Biochemist: Which surface does this antibody Fv cover on its target, a zinc ribbon domain-containing protein from Raoultibacter timonensis?

Target: MTDLIMCQSCGMPLTDESRGTEADGSPSADYCSFCYQNGSFTQDLTMHEMLEINLQYIDQWNESIDTPMTVDEARAMLETVMPTWKRWQS

Starting design: VH: DVQLVESGGGLVQPGGSRKLSCSASGFPVSKAQMHWVRQAPEKGLEWVAYIAFGSSRTYYADTVKGRFTISRDDPKNTLFLQMTSLRSEDTAMYYCVRVLYISFFITDAFWGQGTTLTVSS VL: DIVMTQATSSVPVTPGESVSISCRSSKSLLNSFGLNSLYWFLQRPGQSPQLLIYRASNRASGVPDRFSGSGSGTAFTLTISRLEAEDVGVYYCMQAKNGPFTFGAGTKLELK

The two are predicted to dock like this:
Amino acid sequence: MTDLIMCQSCGMPLTDESRGTEADGSPSADYCSFCYQNGSFTQDLTMHEMLEINLQYIDQWNESIDTPMTVDEARAMLETVMPTWKRWQS
Amino acid sequence: DVQLVESGGGLVQPGGSRKLSCSASGFPVSKAQMHWVRQAPEKGLEWVAYIAFGSSRTYYADTVKGRFTISRDDPKNTLFLQMTSLRSEDTAMYYCVRVLYISFFITDAFWGQGTTLTVSS
Amino acid sequence: DIVMTQATSSVPVTPGESVSISCRSSKSLLNSFGLNSLYWFLQRPGQSPQLLIYRASNRASGVPDRFSGSGSGTAFTLTISRLEAEDVGVYYCMQAKNGPFTFGAGTKLELK
Repeated sequence: MTDLIMCQSCGMPLTDESRGTEADGSPSADYCSFCYQNGSFTQDLTMHEMLEINLQYIDQWNESIDTPMTVDEARAMLETVMPTWKRWQS
Repeated sequence: DVQLVESGGGLVQPGGSRKLSCSASGFPVSKAQMHWVRQAPEKGLEWVAYIAFGSSRTYYADTVKGRFTISRDDPKNTLFLQMTSLRSEDTAMYYCVRVLYISFFITDAFWGQGTTLTVSS
Repeated sequence: DIVMTQATSSVPVTPGESVSISCRSSKSLLNSFGLNSLYWFLQRPGQSPQLLIYRASNRASGVPDRFSGSGSGTAFTLTISRLEAEDVGVYYCMQAKNGPFTFGAGTKLELK
């Protein structure tokens, strides 16, 4: 009954173990620990740079996703969905 | 609003050919992963094919491989299923389906109304 | 191919009751993120299928909270609490872990 929630920076699923932290140490509602710690992003990236990081990990993603994707397919999908994630909205 | 309208079904003789169409509105088919799913009369659902997100790469169920071709016309916002060497087992309602992602994961699916193909003498 | 089994083909139901529908897969659908590639669809009489549950336990947009999914690995359950007359139809489970994607044979809910 829990909605699936994704990191609004990199798209990884948010679980109790994967959540980042706010400045007061509380769990982040929006971001994973890879992307966000102590109230700030761990890396100063553009959306395109984060997209390329996701593509570097395509093999790991493909072990876990419904429809394994080539790099080109994943790029096209991420170009469509990433602009809707909170970090990348201007 | 998302709408998917299938057409092009009807009666075809065994060994014949038919091209199904799926007219889409509310989203660009060029930026979606699109599927065909069929349902034989009084039977369950069978996945047929999909065209990958953002590319021309296509995937088919073994039962249709070599006989069916999924494609799209981006200017017309239309998905197609070209069928050849039709068999009586291909008789079914054919549905066009758009899947929705929020990351690498499918979280929703939108189905058309279906178009019926009947393969019979 | 991953075989999806819905052992019960038909279940007579009464509005207001809770109903559970079972689905099993021939291989584990669990991934390293702890997510299962298992989906539930409802096909009401004369209608196209509608997605109810994605990833075993998550409700699709607009799906009432009386629908819930549970289970992991190879065994899954769809539960309908406080069943309404409009919930009759055929329920299908589907796996999308490996192509070709495969559906269970369906479980029909019918009013008694």

Structural biologist: Numbering sequentially along each chain, it covers a hydrophobic patch around target W61 and M77, the loop carrying D66 and T67, nearby E73, and the N-terminal stretch. All structures are computed, and each binding change reflects a prediction about the variant's interface, not a measurement.

Biochemist: The first round edits heavy Q33 in CDR-H1 and heavy Y101 in CDR-H3. Both hydrogen-bond to target T67, and the tyrosine also rests on M69 and M77. With heavy Q33E/Y101L, is binding tightened or loosened?

Structural biologist: Tightened, by the look of the prediction, so this becomes the baseline. The glutamate keeps the bond and nestles against T67, while the leucine only grazes M69, M77 and V81. Heavy R57 gains a hydrogen bond to the target's P68 backbone, and heavy S103 loses packing against G11. Neither edit can be credited alone.

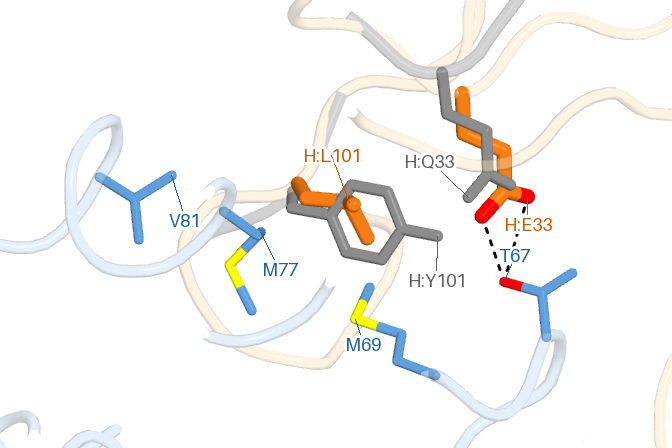
Heavy Q33E/Y101L beside target T67, M69, M77 and V81, with old side chains gray, new ones orange and target residues blue. The close-ups each come from a single predicted structure, whose polar contacts are dashed; the text goes by what most predictions agree on, which may be fewer bonds.

Biochemist: Heavy S55 in CDR-H2 lies against target E73 and hydrogen-bonds to it. Is binding enhanced by heavy S55T?

Structural biologist: No, it is predicted to be greatly diminished, and the complex cannot be modelled reliably. Threonine keeps the hydroxyl, so perhaps its extra methyl crowds the site.

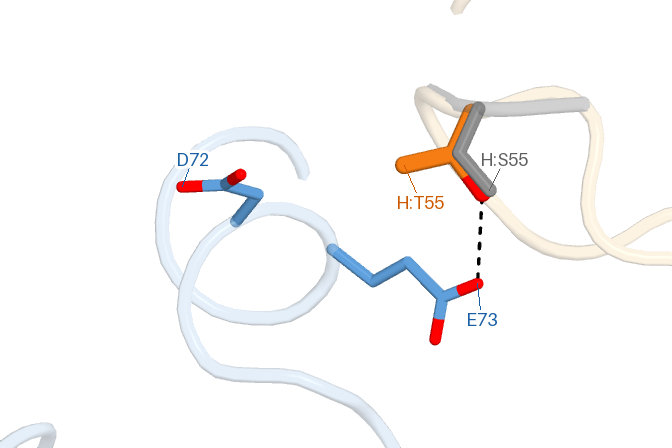
Heavy S55T beside target D72 and E73.

Biochemist: Heavy A52 in CDR-H2 just brushes target E73, and light L35 in CDR-L1 sits on L4 and P13. How does heavy A52P/light L35V change affinity?

Structural biologist: It probably lowers it sharply, with no dependable placement predicted. Proline might distort its loop, or valine might fall short of leucine's partners; the pair cannot tell us which.

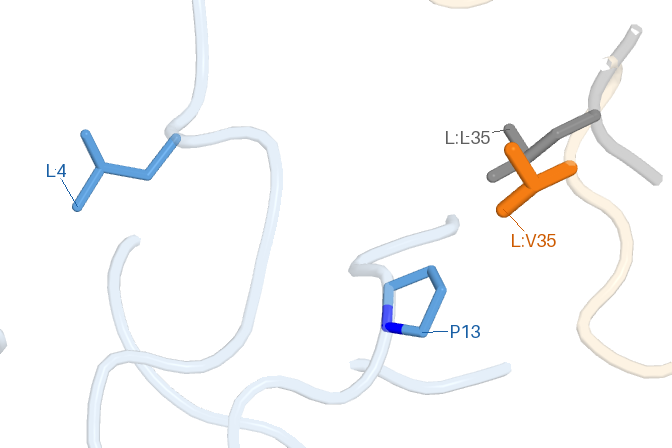
Light L35V beside target L4 and P13.

Biochemist: Heavy F53 in CDR-H2 covers target A76, M77 and T80. If heavy F53M were made, would binding suffer?

Structural biologist: Yes, predicted binding would suffer badly, and the docking becomes uncertain. A flexible methionine may be a poor substitute for a flat ring against this helix.

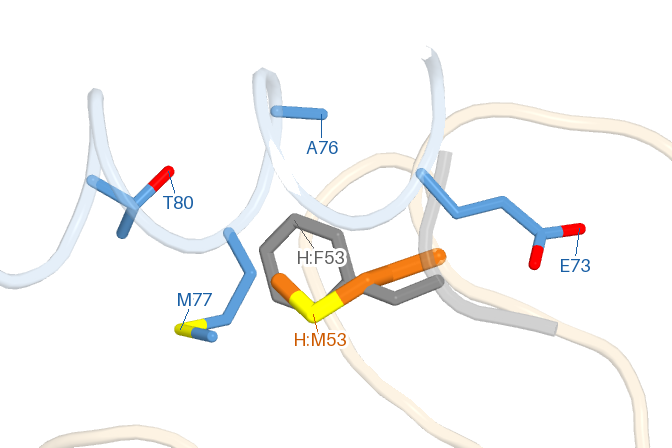
Heavy F53M beside target E73, A76, M77 and T80.

Biochemist: Light S57 in CDR-L2 hardly reaches target M1. Determine whether binding rises after light S57W.

Structural biologist: Yes, it rises in the model, and the edit joins the baseline. Tryptophan also only skims M1, so the contacts don't explain the gain.

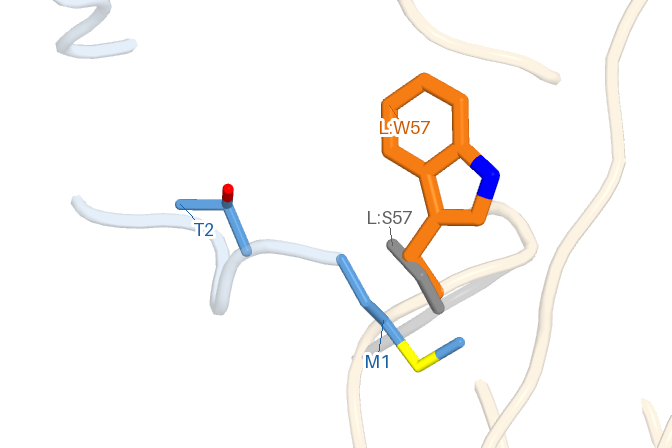
Light S57W beside target M1 and T2.

Biochemist: Light F101 in CDR-L3 leans on target T67. Is light F101W a gain or a loss for binding, in your view?

Structural biologist: A predicted gain, and it is carried forward. Yet the tryptophan makes no consistent contact with the target. Any benefit may be indirect, perhaps through support of the neighbouring loops.

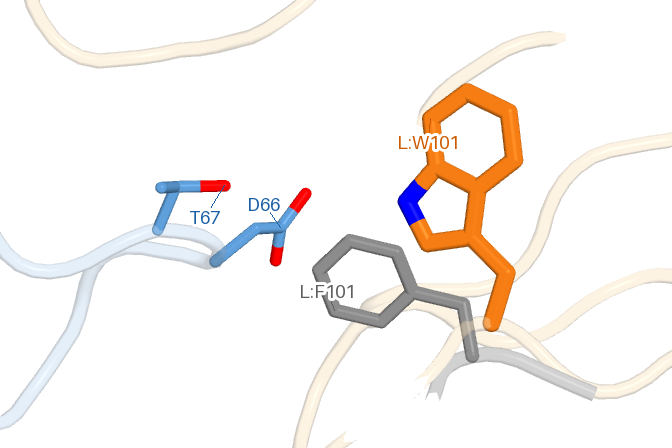
Light F101W beside target D66 and T67.

Biochemist: Light L35 still sits on target L4 and P13. With light L35Y, is binding tightened or loosened?

Structural biologist: Much loosened, by the look of the prediction, which offers no trustworthy arrangement of the complex. Tyrosine may be too bulky and polar for a spot that suits leucine.

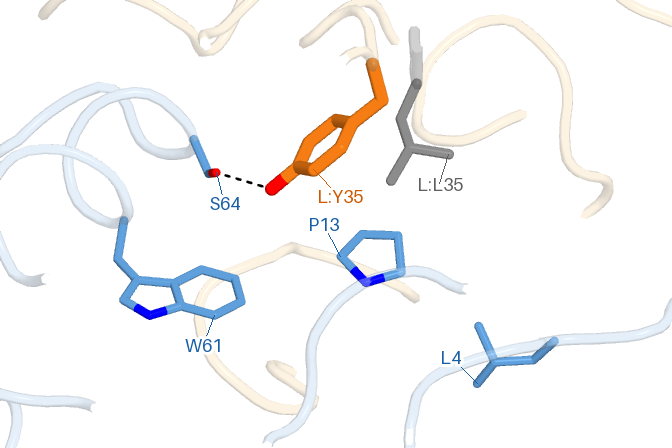
Light L35Y beside target L4, P13, W61 and S64.

Biochemist: Light N58 in CDR-L2 touches target D3 and L4 and hydrogen-bonds to the L4 backbone. Is binding enhanced by light N58I?

Structural biologist: No, predicted binding is diminished. Isoleucine touches both residues but has no amide to make the hydrogen bond, which likely accounts for the loss.

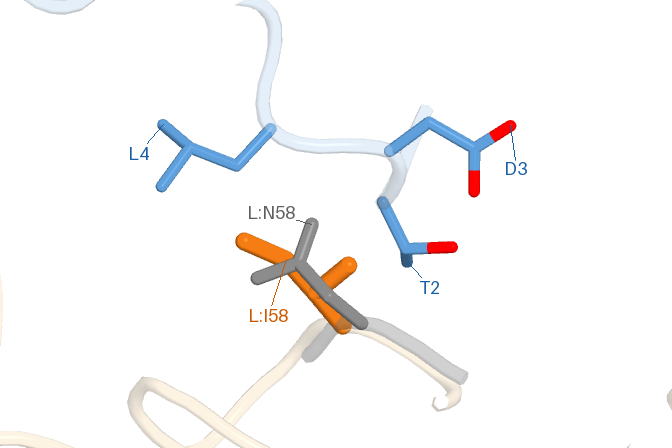
Light N58I beside target T2, D3 and L4.

Biochemist: Heavy I102 in CDR-H3 hydrogen-bonds through its backbone to target W85. How does heavy I102L change affinity?

Structural biologist: It probably lowers it a great deal in the model. The bond survives and leucine adds contact with target M6, so the contacts don't account for this. Isoleucine's branching near the backbone might help shape the loop.

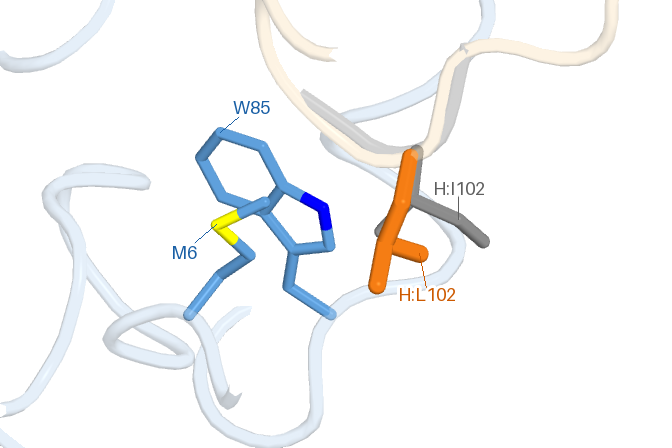
Heavy I102L beside target M6 and W85.

Biochemist: Light S32 in CDR-L1 hydrogen-bonds to target S64. If light S32N were made, would binding suffer?

Structural biologist: No, it is expected to hold steady, and the baseline keeps serine. The asparagine bonds to S64 through its own backbone, which may compensate.

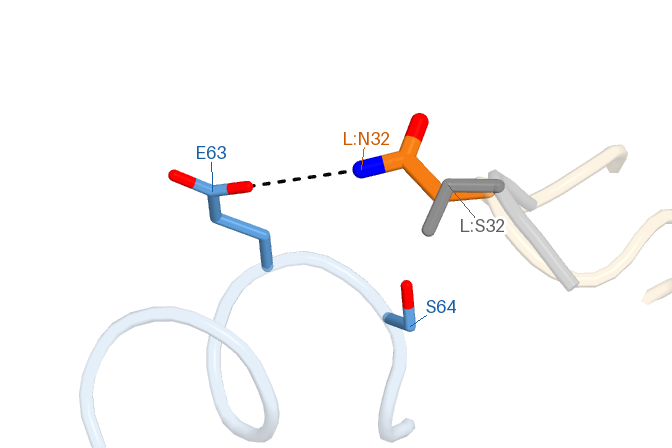
Light S32N beside target E63 and S64.

Biochemist: Heavy R57 in CDR-H2 forms a salt bridge with target E73 and a hydrogen bond to the P68 backbone. Determine whether binding rises after heavy R57N.

Structural biologist: No, it falls in the prediction. The asparagine and heavy Y59 both hydrogen-bond to E73, but arginine's two links are gone, and heavy E33 loses hold of T67. Neutral bonds apparently cannot replace a long, positive side chain here.

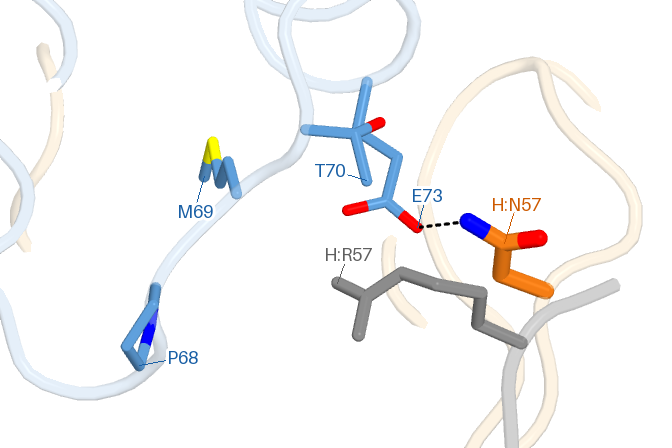
Heavy R57N beside target P68, M69, T70 and E73.

Biochemist: Heavy E33 presses against target T67 and hydrogen-bonds to it. Is heavy E33Y a gain or a loss?

Structural biologist: Seemingly a large loss, as modelled. The ring lies on target M69 and M77 instead. Glutamine and glutamate both bond to T67, so giving up that link is a plausible cause.

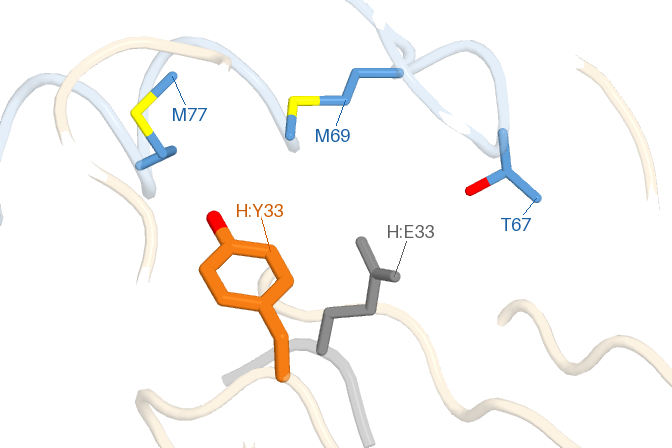
Heavy E33Y beside target T67, M69 and M77.

Biochemist: Light P100 in CDR-L3 has no stable contact with the target. With light P100Q, is binding tightened or loosened?

Structural biologist: Tightened, the prediction suggests, and it enters the baseline. Glutamine makes no lasting contact either, but neighbouring light G99 gains a backbone-to-backbone hydrogen bond with target D66. Removing proline may free the loop to make it.

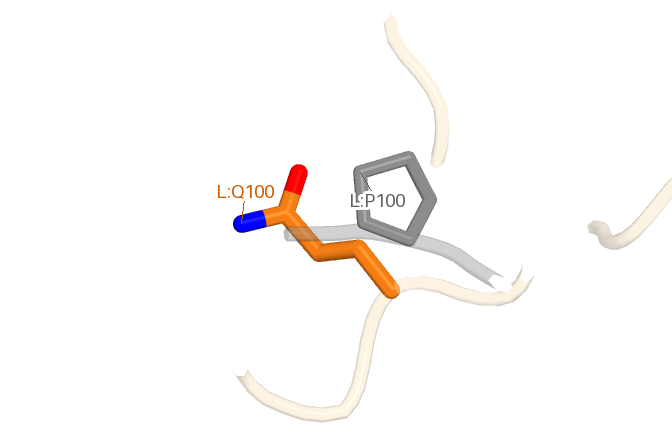
Light P100Q, with no target residue close enough to be drawn.

Biochemist: Light N98 in the same loop also bonds to target D66, backbone to backbone. Is binding enhanced by light N98Q?

Structural biologist: No, it is predicted to be essentially unaltered, so asparagine stays. Light F33 loses contact with target M12, but the D66 bond persists, presumably because it needs no particular side chain.

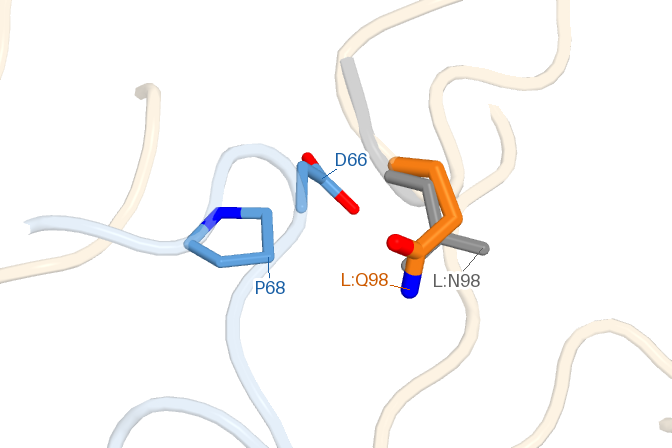
Light N98Q beside target D66 and P68.

Biochemist: Light S37 in CDR-L1 hydrogen-bonds to target D66. How does light S37N change affinity?

Structural biologist: The prediction is that it lowers it. Asparagine still bonds to D66, but heavy S103 loses packing on target G11, and light F33 on M12. The larger side chain may nudge the surrounding loops.

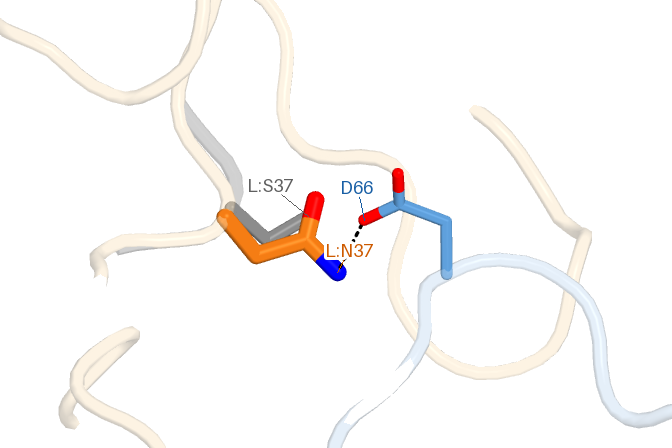
Light S37N beside target D66.

Biochemist: Heavy R57 still holds target E73 and P68, and light S37 holds D66. If heavy R57E/light S37T were made, would binding suffer?

Structural biologist: Yes, severely in the prediction, which leaves the binder's position unresolved. Glutamate could repel E73, and threonine could crowd D66, but their effects cannot be separated.

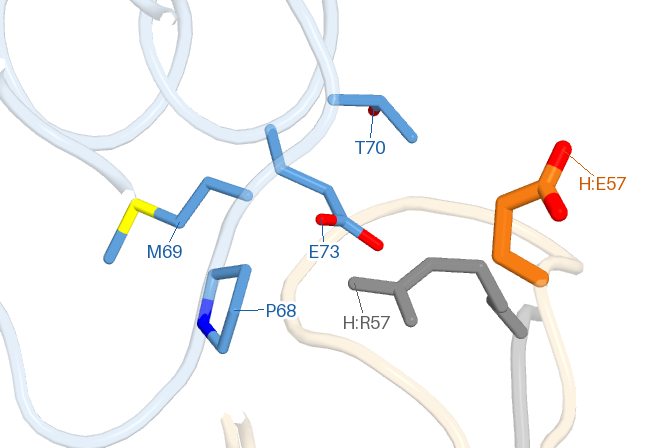
Heavy R57E beside target P68, M69, T70 and E73.

Biochemist: Which design comes out best overall?

Structural biologist: The one carrying heavy Q33E/Y101L and light S57W/P100Q/F101W. Its interface is confidently modelled, and its predicted binding is far better than the start's.

Final design: VH: DVQLVESGGGLVQPGGSRKLSCSASGFPVSKAEMHWVRQAPEKGLEWVAYIAFGSSRTYYADTVKGRFTISRDDPKNTLFLQMTSLRSEDTAMYYCVRVLLISFFITDAFWGQGTTLTVSS VL: DIVMTQATSSVPVTPGESVSISCRSSKSLLNSFGLNSLYWFLQRPGQSPQLLIYRAWNRASGVPDRFSGSGSGTAFTLTISRLEAEDVGVYYCMQAKNGQWTFGAGTKLELK

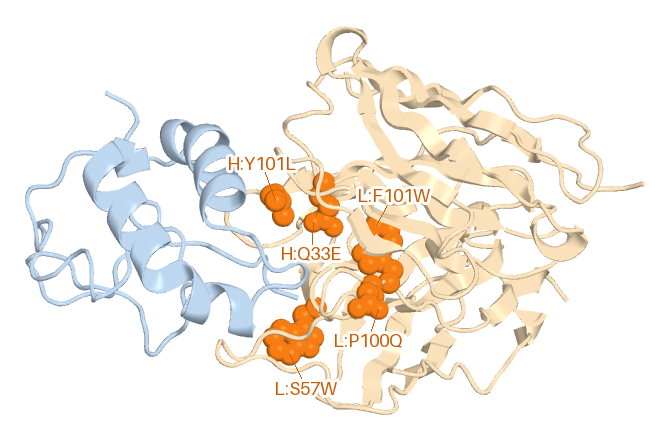
The whole final complex, with the target pale blue, the binder pale orange and side chains that differ from the start as orange spheres.

Biochemist: What does this target want from a binder?

Structural biologist: The predictions favor hydrophobic cover with precise polar links around it. Heavy F104 and F105 and light F33, never varied here, lay aromatic rings on the patch around target W61. Heavy F53 supplies a ring for A76 and M77, and light L35 a medium aliphatic side chain for L4 and P13.

Target D66 is held by light S37, Y39 and R55 and the backbone of light N98 and G99. E73 suits a small hydroxyl at heavy 55 and a positive arginine at heavy 57. T67 suits a hydrogen-bonding side chain such as heavy E33, and the L4 backbone suits the amide of light N58.

The predictions argue against extra bulk at heavy 33 and 55 or light 35 and 37, and against dropping those polar links. Even the conservative heavy I102L fares badly. Light 32 and 98 tolerate the polar swaps tried, while the favored light-chain edits, at 57, 100 and 101, all place side chains that touch the target little or not at all.